# Design review: a nanobody against a Bacteroidota thioesterase-like protein

The target was a Bacteroidota protein containing a fluoroacetyl-CoA-specific thioesterase-like domain, and the sequence used may cover only one domain.

Target sequence: MEIGKKLIIEKLVKESDTAAYYGSGFLHVFATPAMIALMEQSAHLLAKFSLTDTQDTVGIEVNVKHTRATPLGAKVYAEAELVAIDGKKLTFKVKAFDDSGSIGEGTHIRYIINPSKYMDRLS

Starting nanobody (VHH, 123 residues): EVQLVESGGGLVQPGGSLRLSCAASGFTDSIIVNGWFRQAPGQEREFVALISSSGRYTDYSDSARGRFTISRDNAKNTVYLQMNSLKPEDTGVYFCAAVAQDPLNDETLHLYWGQGTQVTVSS

Predicted complex (target, then binder):
Amino acid sequence: MEIGKKLIIEKLVKESDTAAYYGSGFLHVFATPAMIALMEQSAHLLAKFSLTDTQDTVGIEVNVKHTRATPLGAKVYAEAELVAIDGKKLTFKVKAFDDSGSIGEGTHIRYIINPSKYMDRLS
Amino acid sequence: EVQLVESGGGLVQPGGSLRLSCAASGFTDSIIVNGWFRQAPGQEREFVALISSSGRYTDYSDSARGRFTISRDNAKNTVYLQMNSLKPEDTGVYFCAAVAQDPLNDETLHLYWGQGTQVTVSS
Repeated sequence: MEIGKKLIIEKLVKESDTAAYYGSGFLHVFATPAMIALMEQSAHLLAKFSLTDTQDTVGIEVNVKHTRATPLGAKVYAEAELVAIDGKKLTFKVKAFDDSGSIGEGTHIRYIINPSKYMDRLS
Repeated sequence: EVQLVESGGGLVQPGGSLRLSCAASGFTDSIIVNGWFRQAPGQEREFVALISSSGRYTDYSDSARGRFTISRDNAKNTVYLQMNSLKPEDTGVYFCAAVAQDPLNDETLHLYWGQGTQVTVSS
């Protein structure tokens, strides 16, 4: 696992990604929680592809701003960059953008776990 | 039923080239990223290359960068790995991977693996 690695993923904004659908607003625009989910998905995959089959990560912090709206049907992107490793704690810089430019950015922290041991502690 | 089927593996001399193909079927525009991974005997599976669903964004492991090229043909639902300047340490089973949305739940992602294709680099 190497600091500076990036992953970008993309999707079209569907009705189920809108603030109106989430109930977080009345507008049919890309919802802030949906932007956060896409950012987290990118960071999760970036980490998972560098981990063994017995390792995964869980999200423990999201600190982001959503700075511009994107309409239903537009394409959106999320980039995760691994910027720090502290034991099992991974820090990501996360960005979101559409074809017109930046729509959000911030930080995301994930923690490396063993999925079976992690799930056993919950039962 | 979703499937990933690799082909194009074989025996090649050091310095040679191979082109791997990964045909995807049963995915209804749900793939968000494709990748290639490899596993040598007695080793953990390791990352080789990733490509976004549009083909615009790619990433490579350090060992692959400059020698391997990932690409996709969305009309054929096929992802390729062009491998040049092959070395004995590239020997292993190469797996195609896809991350796709669950057909029943757009919020859920699944990681799919192909069966693998053997690449052997030996004189």

The target site combined a strand running from K5 to K11, strand residues Y77 and F97, and helical residues including D17, Q41, L45 and F49. Loops contributed the charged K14, D53 and D99.

Nothing was assayed: all structures and effects on binding were computed predictions. Numbering is sequential along each chain and follows no antibody scheme. Each variant was compared with its parent, the best design up to that point.

## 1. V33L and Y57F

Together, V33L and Y57F seemed to help predicted binding greatly. The starting design could not be placed reliably on the target, whereas this variant rested L33 (CDR1) against target L7 and F57 (CDR2) against target I8 and Y77. Both edits added hydrophobic character, which plausibly suited these nonpolar side chains, but their effects were not separated here. Both were carried forward.

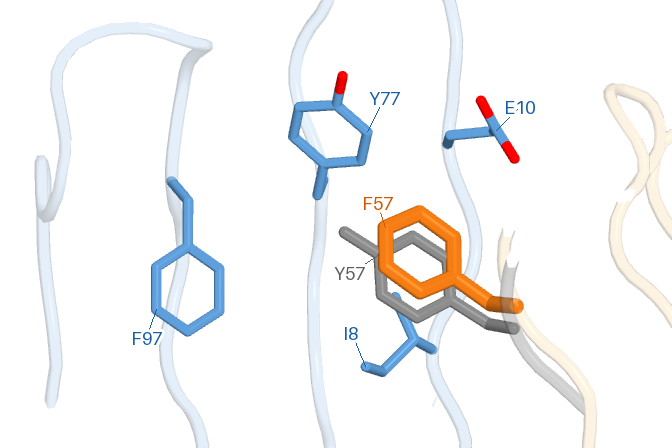
Binder edit Y57F is shown with the old side chain gray, the new one orange, and target I8, E10, Y77 and F97 blue. Dashes in these pictures mark polar contacts in a single prediction; only those that persist from model to model count as bonds in the text.

## 2. S54D

The predicted call on S54D was sharply reduced binding. In CDR2, S54 had hydrogen-bonded to target E10, and with aspartate there the binder had no dependable placement. Replacing a hydroxyl with a carboxylate probably turned that hydrogen bond into repulsion between two acids. The parent was kept.

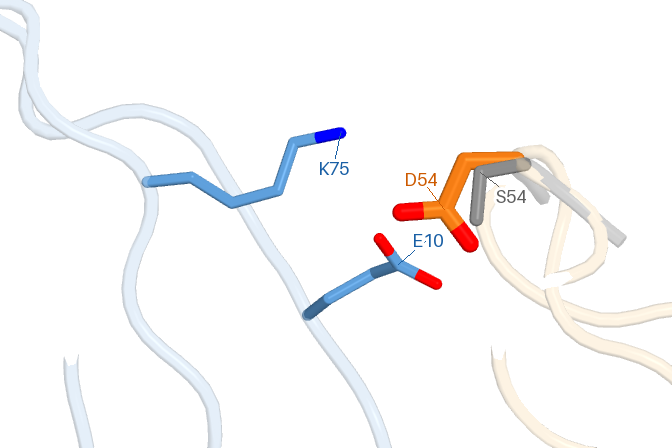
The S54D variant is laid onto the parent's pose, near target E10 and K75.

## 3. S53Y and L111I

S53Y with L111I was favorable for modelled binding. Binder position 53 in CDR2 only grazed target E10 as either serine or tyrosine. In CDR3, L111 had lain against target F49, while I111 met target L45. The β-branched isoleucine may have fitted this helical surface better, although neither edit was tested alone. The variant became the parent.

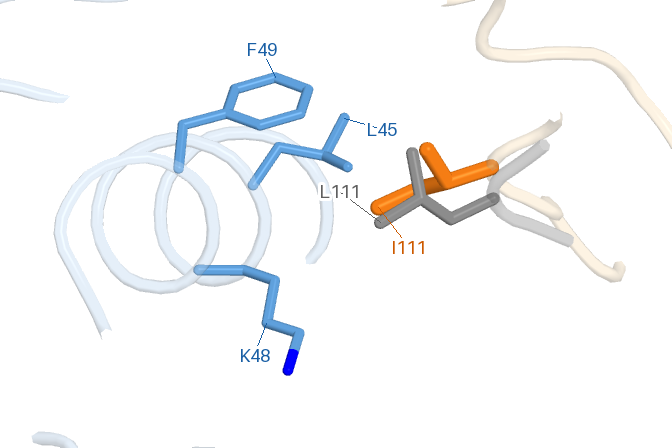
Binder edit L111I is shown with target L45, K48 and F49.

## 4. D106R and I111V

D106R and I111V appeared to hurt predicted binding. In CDR3, D106 had packed against target K14 and formed a salt bridge with it, whereas arginine brought a positive charge near that lysine. Shortening binder I111 to valine exchanged packing on target L45 for a glancing contact with F49. Repulsion, lost packing or both could account for the result, and neither edit was kept.

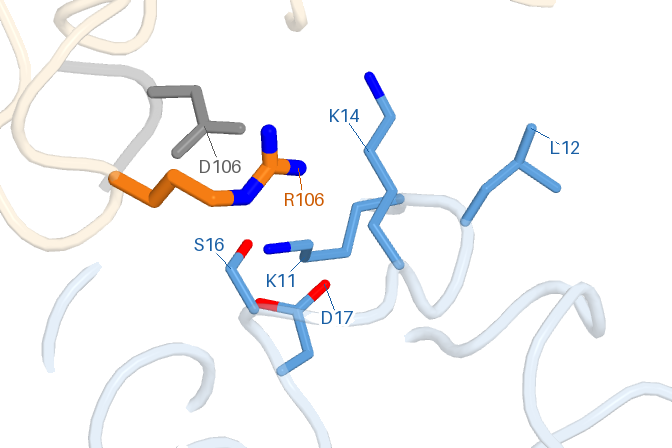
Binder edit D106R is shown with target K11, K14, S16 and D17.

## 5. L33Y and S52G

For L33Y with S52G, the prediction was much weaker binding. Binder L33 had contacted target L7 and F49. Tyrosine instead lay along target L7, I8 and I9 and hydrogen-bonded to the I8 backbone. Binder position 52 remained marginal to target E10. Elsewhere, binder F57 gained contact with E10, and binder E107 lost its backbone hydrogen bond to target Q41.

The larger ring may have shifted the binder, or glycine may have loosened CDR2. The parent stayed in place.

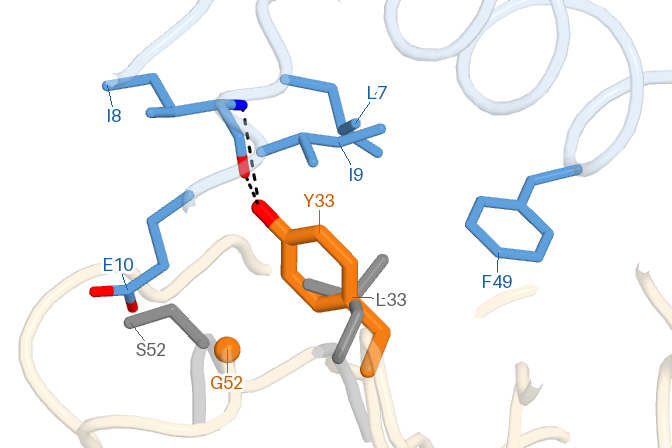
Binder edits L33Y and S52G are shown with target L7, I8, I9, E10 and F49.

## 6. Q101R

Q101R was favorable for computed binding. In CDR3, Q101 had scarcely reached target K11. Arginine packed against that lysine and hydrogen-bonded to the backbone of target E10, while binder L50 gained contact with target L7. Arginine's reach and hydrogen-bond donors apparently outweighed the cost of sitting near another positive charge. The edit was carried forward.

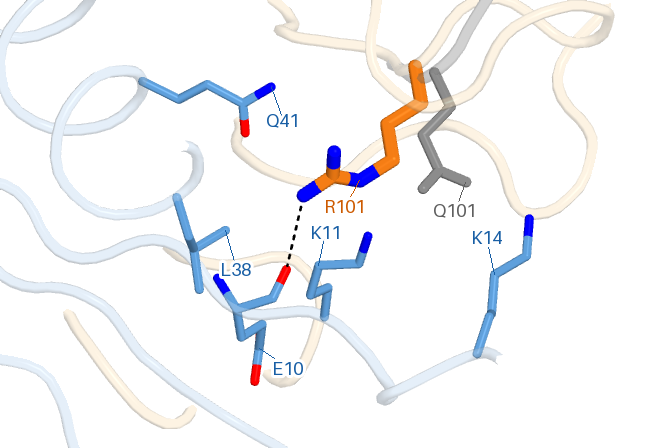
Binder edit Q101R is shown with target E10, K11, K14, L38 and Q41.

## 7. D106E

D106E seemed not to matter for predicted binding. Both acids packed against target K14 and formed a salt bridge with it, suggesting that the flexible lysine could accommodate either length. The parent retained D106.

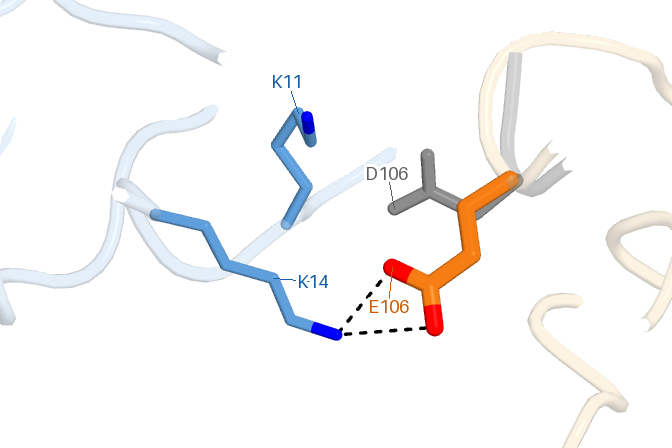
Binder edit D106E is shown with target K11 and K14.

## 8. V99L and R101Y

V99L with R101Y was predicted to reduce binding severely. In CDR3, V99 had touched both target L45 and F49, but leucine kept only L45. Binder Y101 hydrogen-bonded to target Q41, giving up arginine's contacts with E10 and K11.

Elsewhere, binder F47 gained packing on target F49, and binder S52 a hydrogen bond to target E10. However, the binder lost its L33 packing on target L7, its D106 salt bridge to K14 and its E107 backbone bond to Q41. Such scattered changes suggested a shifted interface, attributable to neither edit alone. Both were dropped.

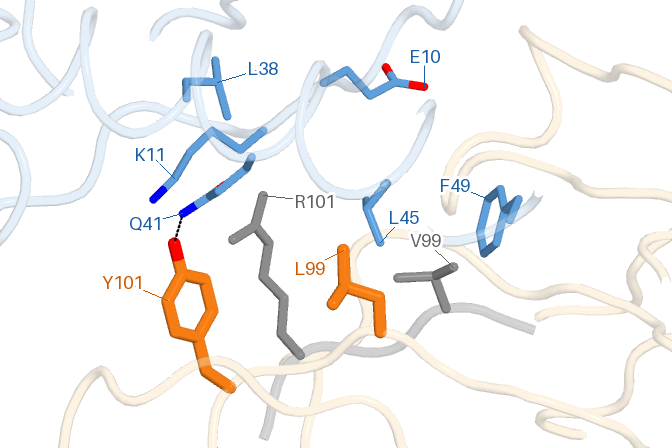
Binder edits V99L and R101Y are shown with target E10, K11, Q41, L45 and F49.

## 9. E107Y and H110F

E107Y with H110F was roughly neutral for modelled binding. In CDR3, E107 had sat near the like charge of target D17. Tyrosine hydrogen-bonded to target D17 and Y22, packed against K11 and A37, and preserved the backbone bond to Q41. Binder position 110 made no lasting target contact in either form. The richer contacts did not explain the flat outcome, and the parent was unchanged.

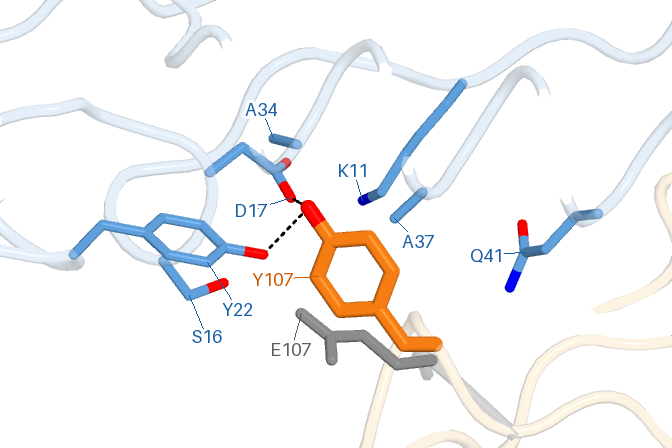
Binder edit E107Y is shown with target K11, D17, Y22, A37 and Q41.

## 10. L50I

L50I appeared to make little difference to predicted binding. Either isomer at this CDR2 position rested on target L7. Binder L33 gained contact with target F49, the salt bridge to target K5 passed from binder D59 to D62, and D59 gained a hydrogen bond to the target K6 backbone. These adjustments may have amounted to an even trade. L50 was retained.

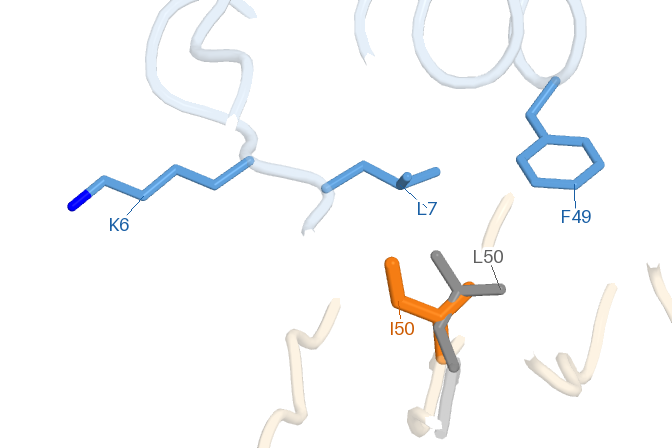
Binder edit L50I is shown with target K6, L7 and F49.

## 11. E107H

The predicted call on E107H was enhanced binding. Histidine replaced the like-charge pairing with target D17 by a hydrogen bond, packed against target S16 and kept the backbone bond to Q41.

Charge relief was probably only part of the reason, since tyrosine had also removed the acid and bonded to D17 without a net gain. The smaller ring may have fitted better beside S16, though the accompanying H110F clouded that comparison. E107H joined the parent.

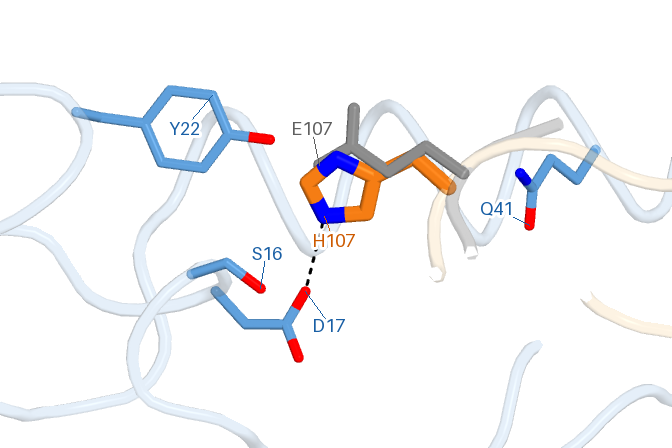
Binder edit E107H is shown with target S16, D17, Y22 and Q41.

## 12. L50F and F57L

L50F with F57L was unfavorable for computed binding. Binder F50 kept the contact with target L7 and added F49. Binder F57 had spanned target I8, Y77 and F97, but leucine reached only I8, and the hydrogen bond from binder S54 to target E10 disappeared. Lost aromatic packing was a plausible cause, although added bulk at position 50 could also have contributed. Neither edit was kept.

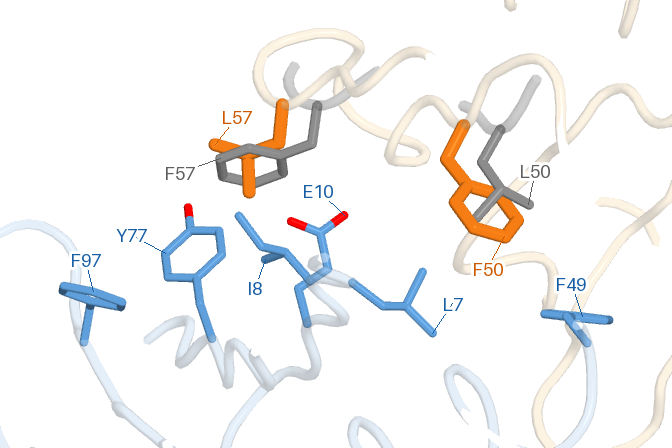
Binder edits L50F and F57L are shown with target L7, I8, F49, Y77 and F97.

## 13. L33K and F57M

L33K and F57M seemed to hurt predicted binding badly. Binder K33 preserved leucine's contact with target L7 and added a hydrogen bond to the I8 backbone. Binder M57 kept target I8 but lost Y77 and F97. The binder also lost L50 packing on target L7 and the hydrogen bonds from S54 to target E10 and from R56 to target Y77.

Placing a charge against a nonpolar surface may have compounded the loss of the aromatic ring. The parent stood.

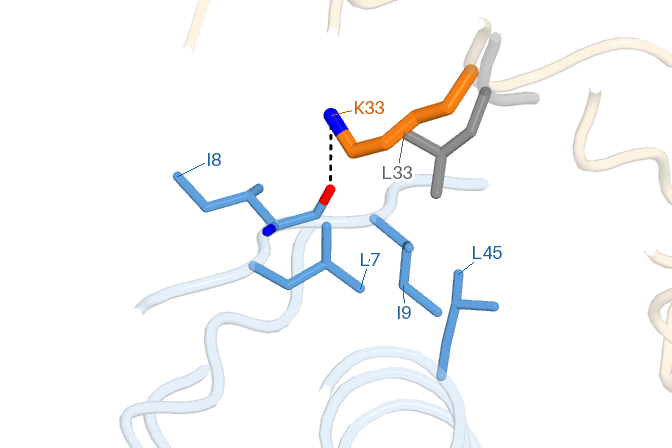
Binder edit L33K is shown with target L7, I8, I9 and L45.

## 14. F57Y

F57Y, a return to the starting residue, was predicted to reduce binding. Phenylalanine had contacted target I8, Y77 and F97, whereas tyrosine lay along K6, L7 and I8 and hydrogen-bonded to the K6 backbone. Binder R56 lost its hydrogen bond to target Y77 and its salt bridge to D99, and binder L50 left target L7.

The hydroxyl's need for a polar partner may have drawn the ring away from the aromatic patch. This single edit supported F57, which was retained.

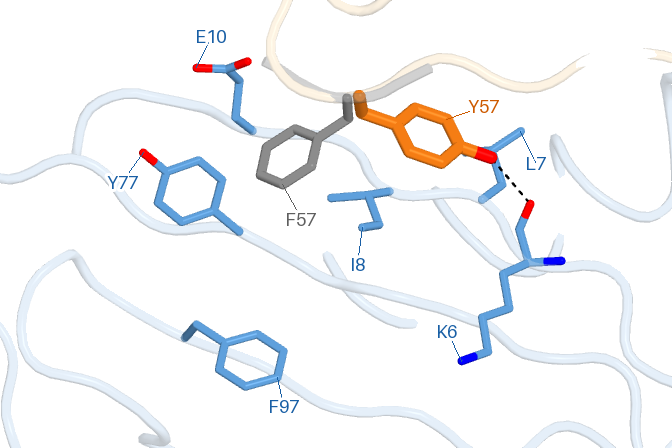
Binder edit F57Y is shown with target K6, L7, I8, Y77 and F97.

## 15. I32H

I32H was unfavorable for modelled binding. In CDR1, I32 had packed against target I9, while histidine instead hydrogen-bonded to the target E10 backbone. The new bond probably did not repay the lost hydrophobic contact and the cost of shedding water from a polar ring. I32 was kept.

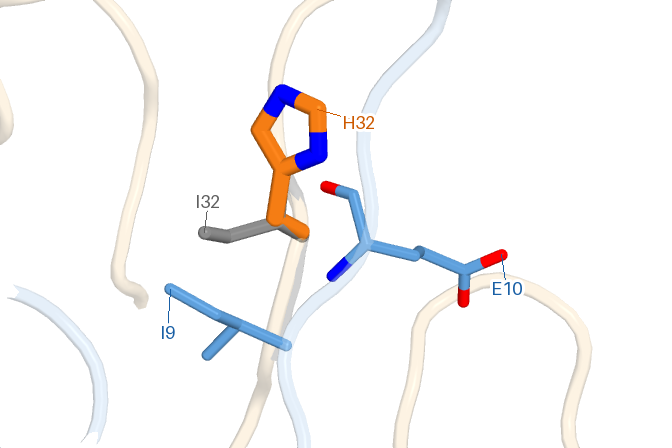
Binder edit I32H is shown with target I9 and E10.

## The best design and what the predictions favored

Variant 11 was the best overall, with far better predicted binding than the start and a confidently modelled interface. It carried V33L, S53Y, Y57F, Q101R, E107H and L111I.

Final sequence: EVQLVESGGGLVQPGGSLRLSCAASGFTDSIILNGWFRQAPGQEREFVALISYSGRFTDYSDSARGRFTISRDNAKNTVYLQMNSLKPEDTGVYFCAAVARDPLNDHTLHIYWGQGTQVTVSS

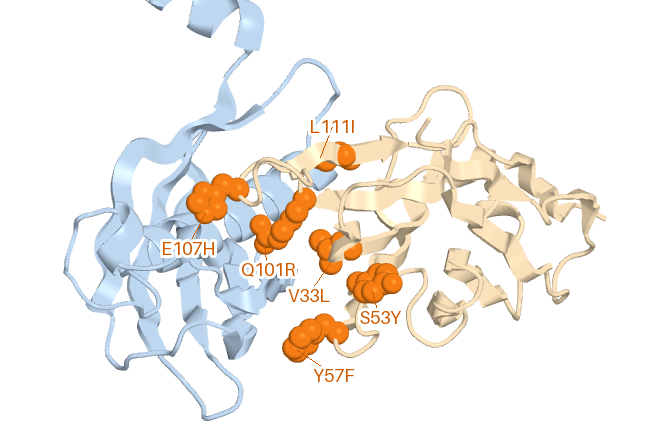
The final complex is shown with the target pale blue, the binder pale orange, and side chains that differ from the start as orange spheres.

The predictions favored nonpolar side chains along the target strand: binder I32 on target I9, binder L33 and either leucine or isoleucine at 50 on target L7, and binder F57 across target I8, Y77 and F97. Binder V99, L109, I111 and framework F37 covered the target's helical L45 and F49 patch, although no variant isolated their contributions.

Around these patches, the favored binder offered a small neutral donor at 54 for target E10, arginine at 101 for the E10 backbone and Q41, either acid at 106 for K14, and histidine at 107 for S16 and D17. Binder R45 and R56, never edited, formed salt bridges with target D53 and D99, respectively.

The predictions argued against aspartate at binder position 54, tyrosine at 57 and histidine at 32. Less certainly, paired edits counted against a positive charge at 106, tyrosine or lysine at 33, and nonaromatic residues at 57. Every variant that put a backbone-bonding polar side chain at 32, 33 or 57 had weaker predicted binding, so the favored course was to keep those positions hydrophobic.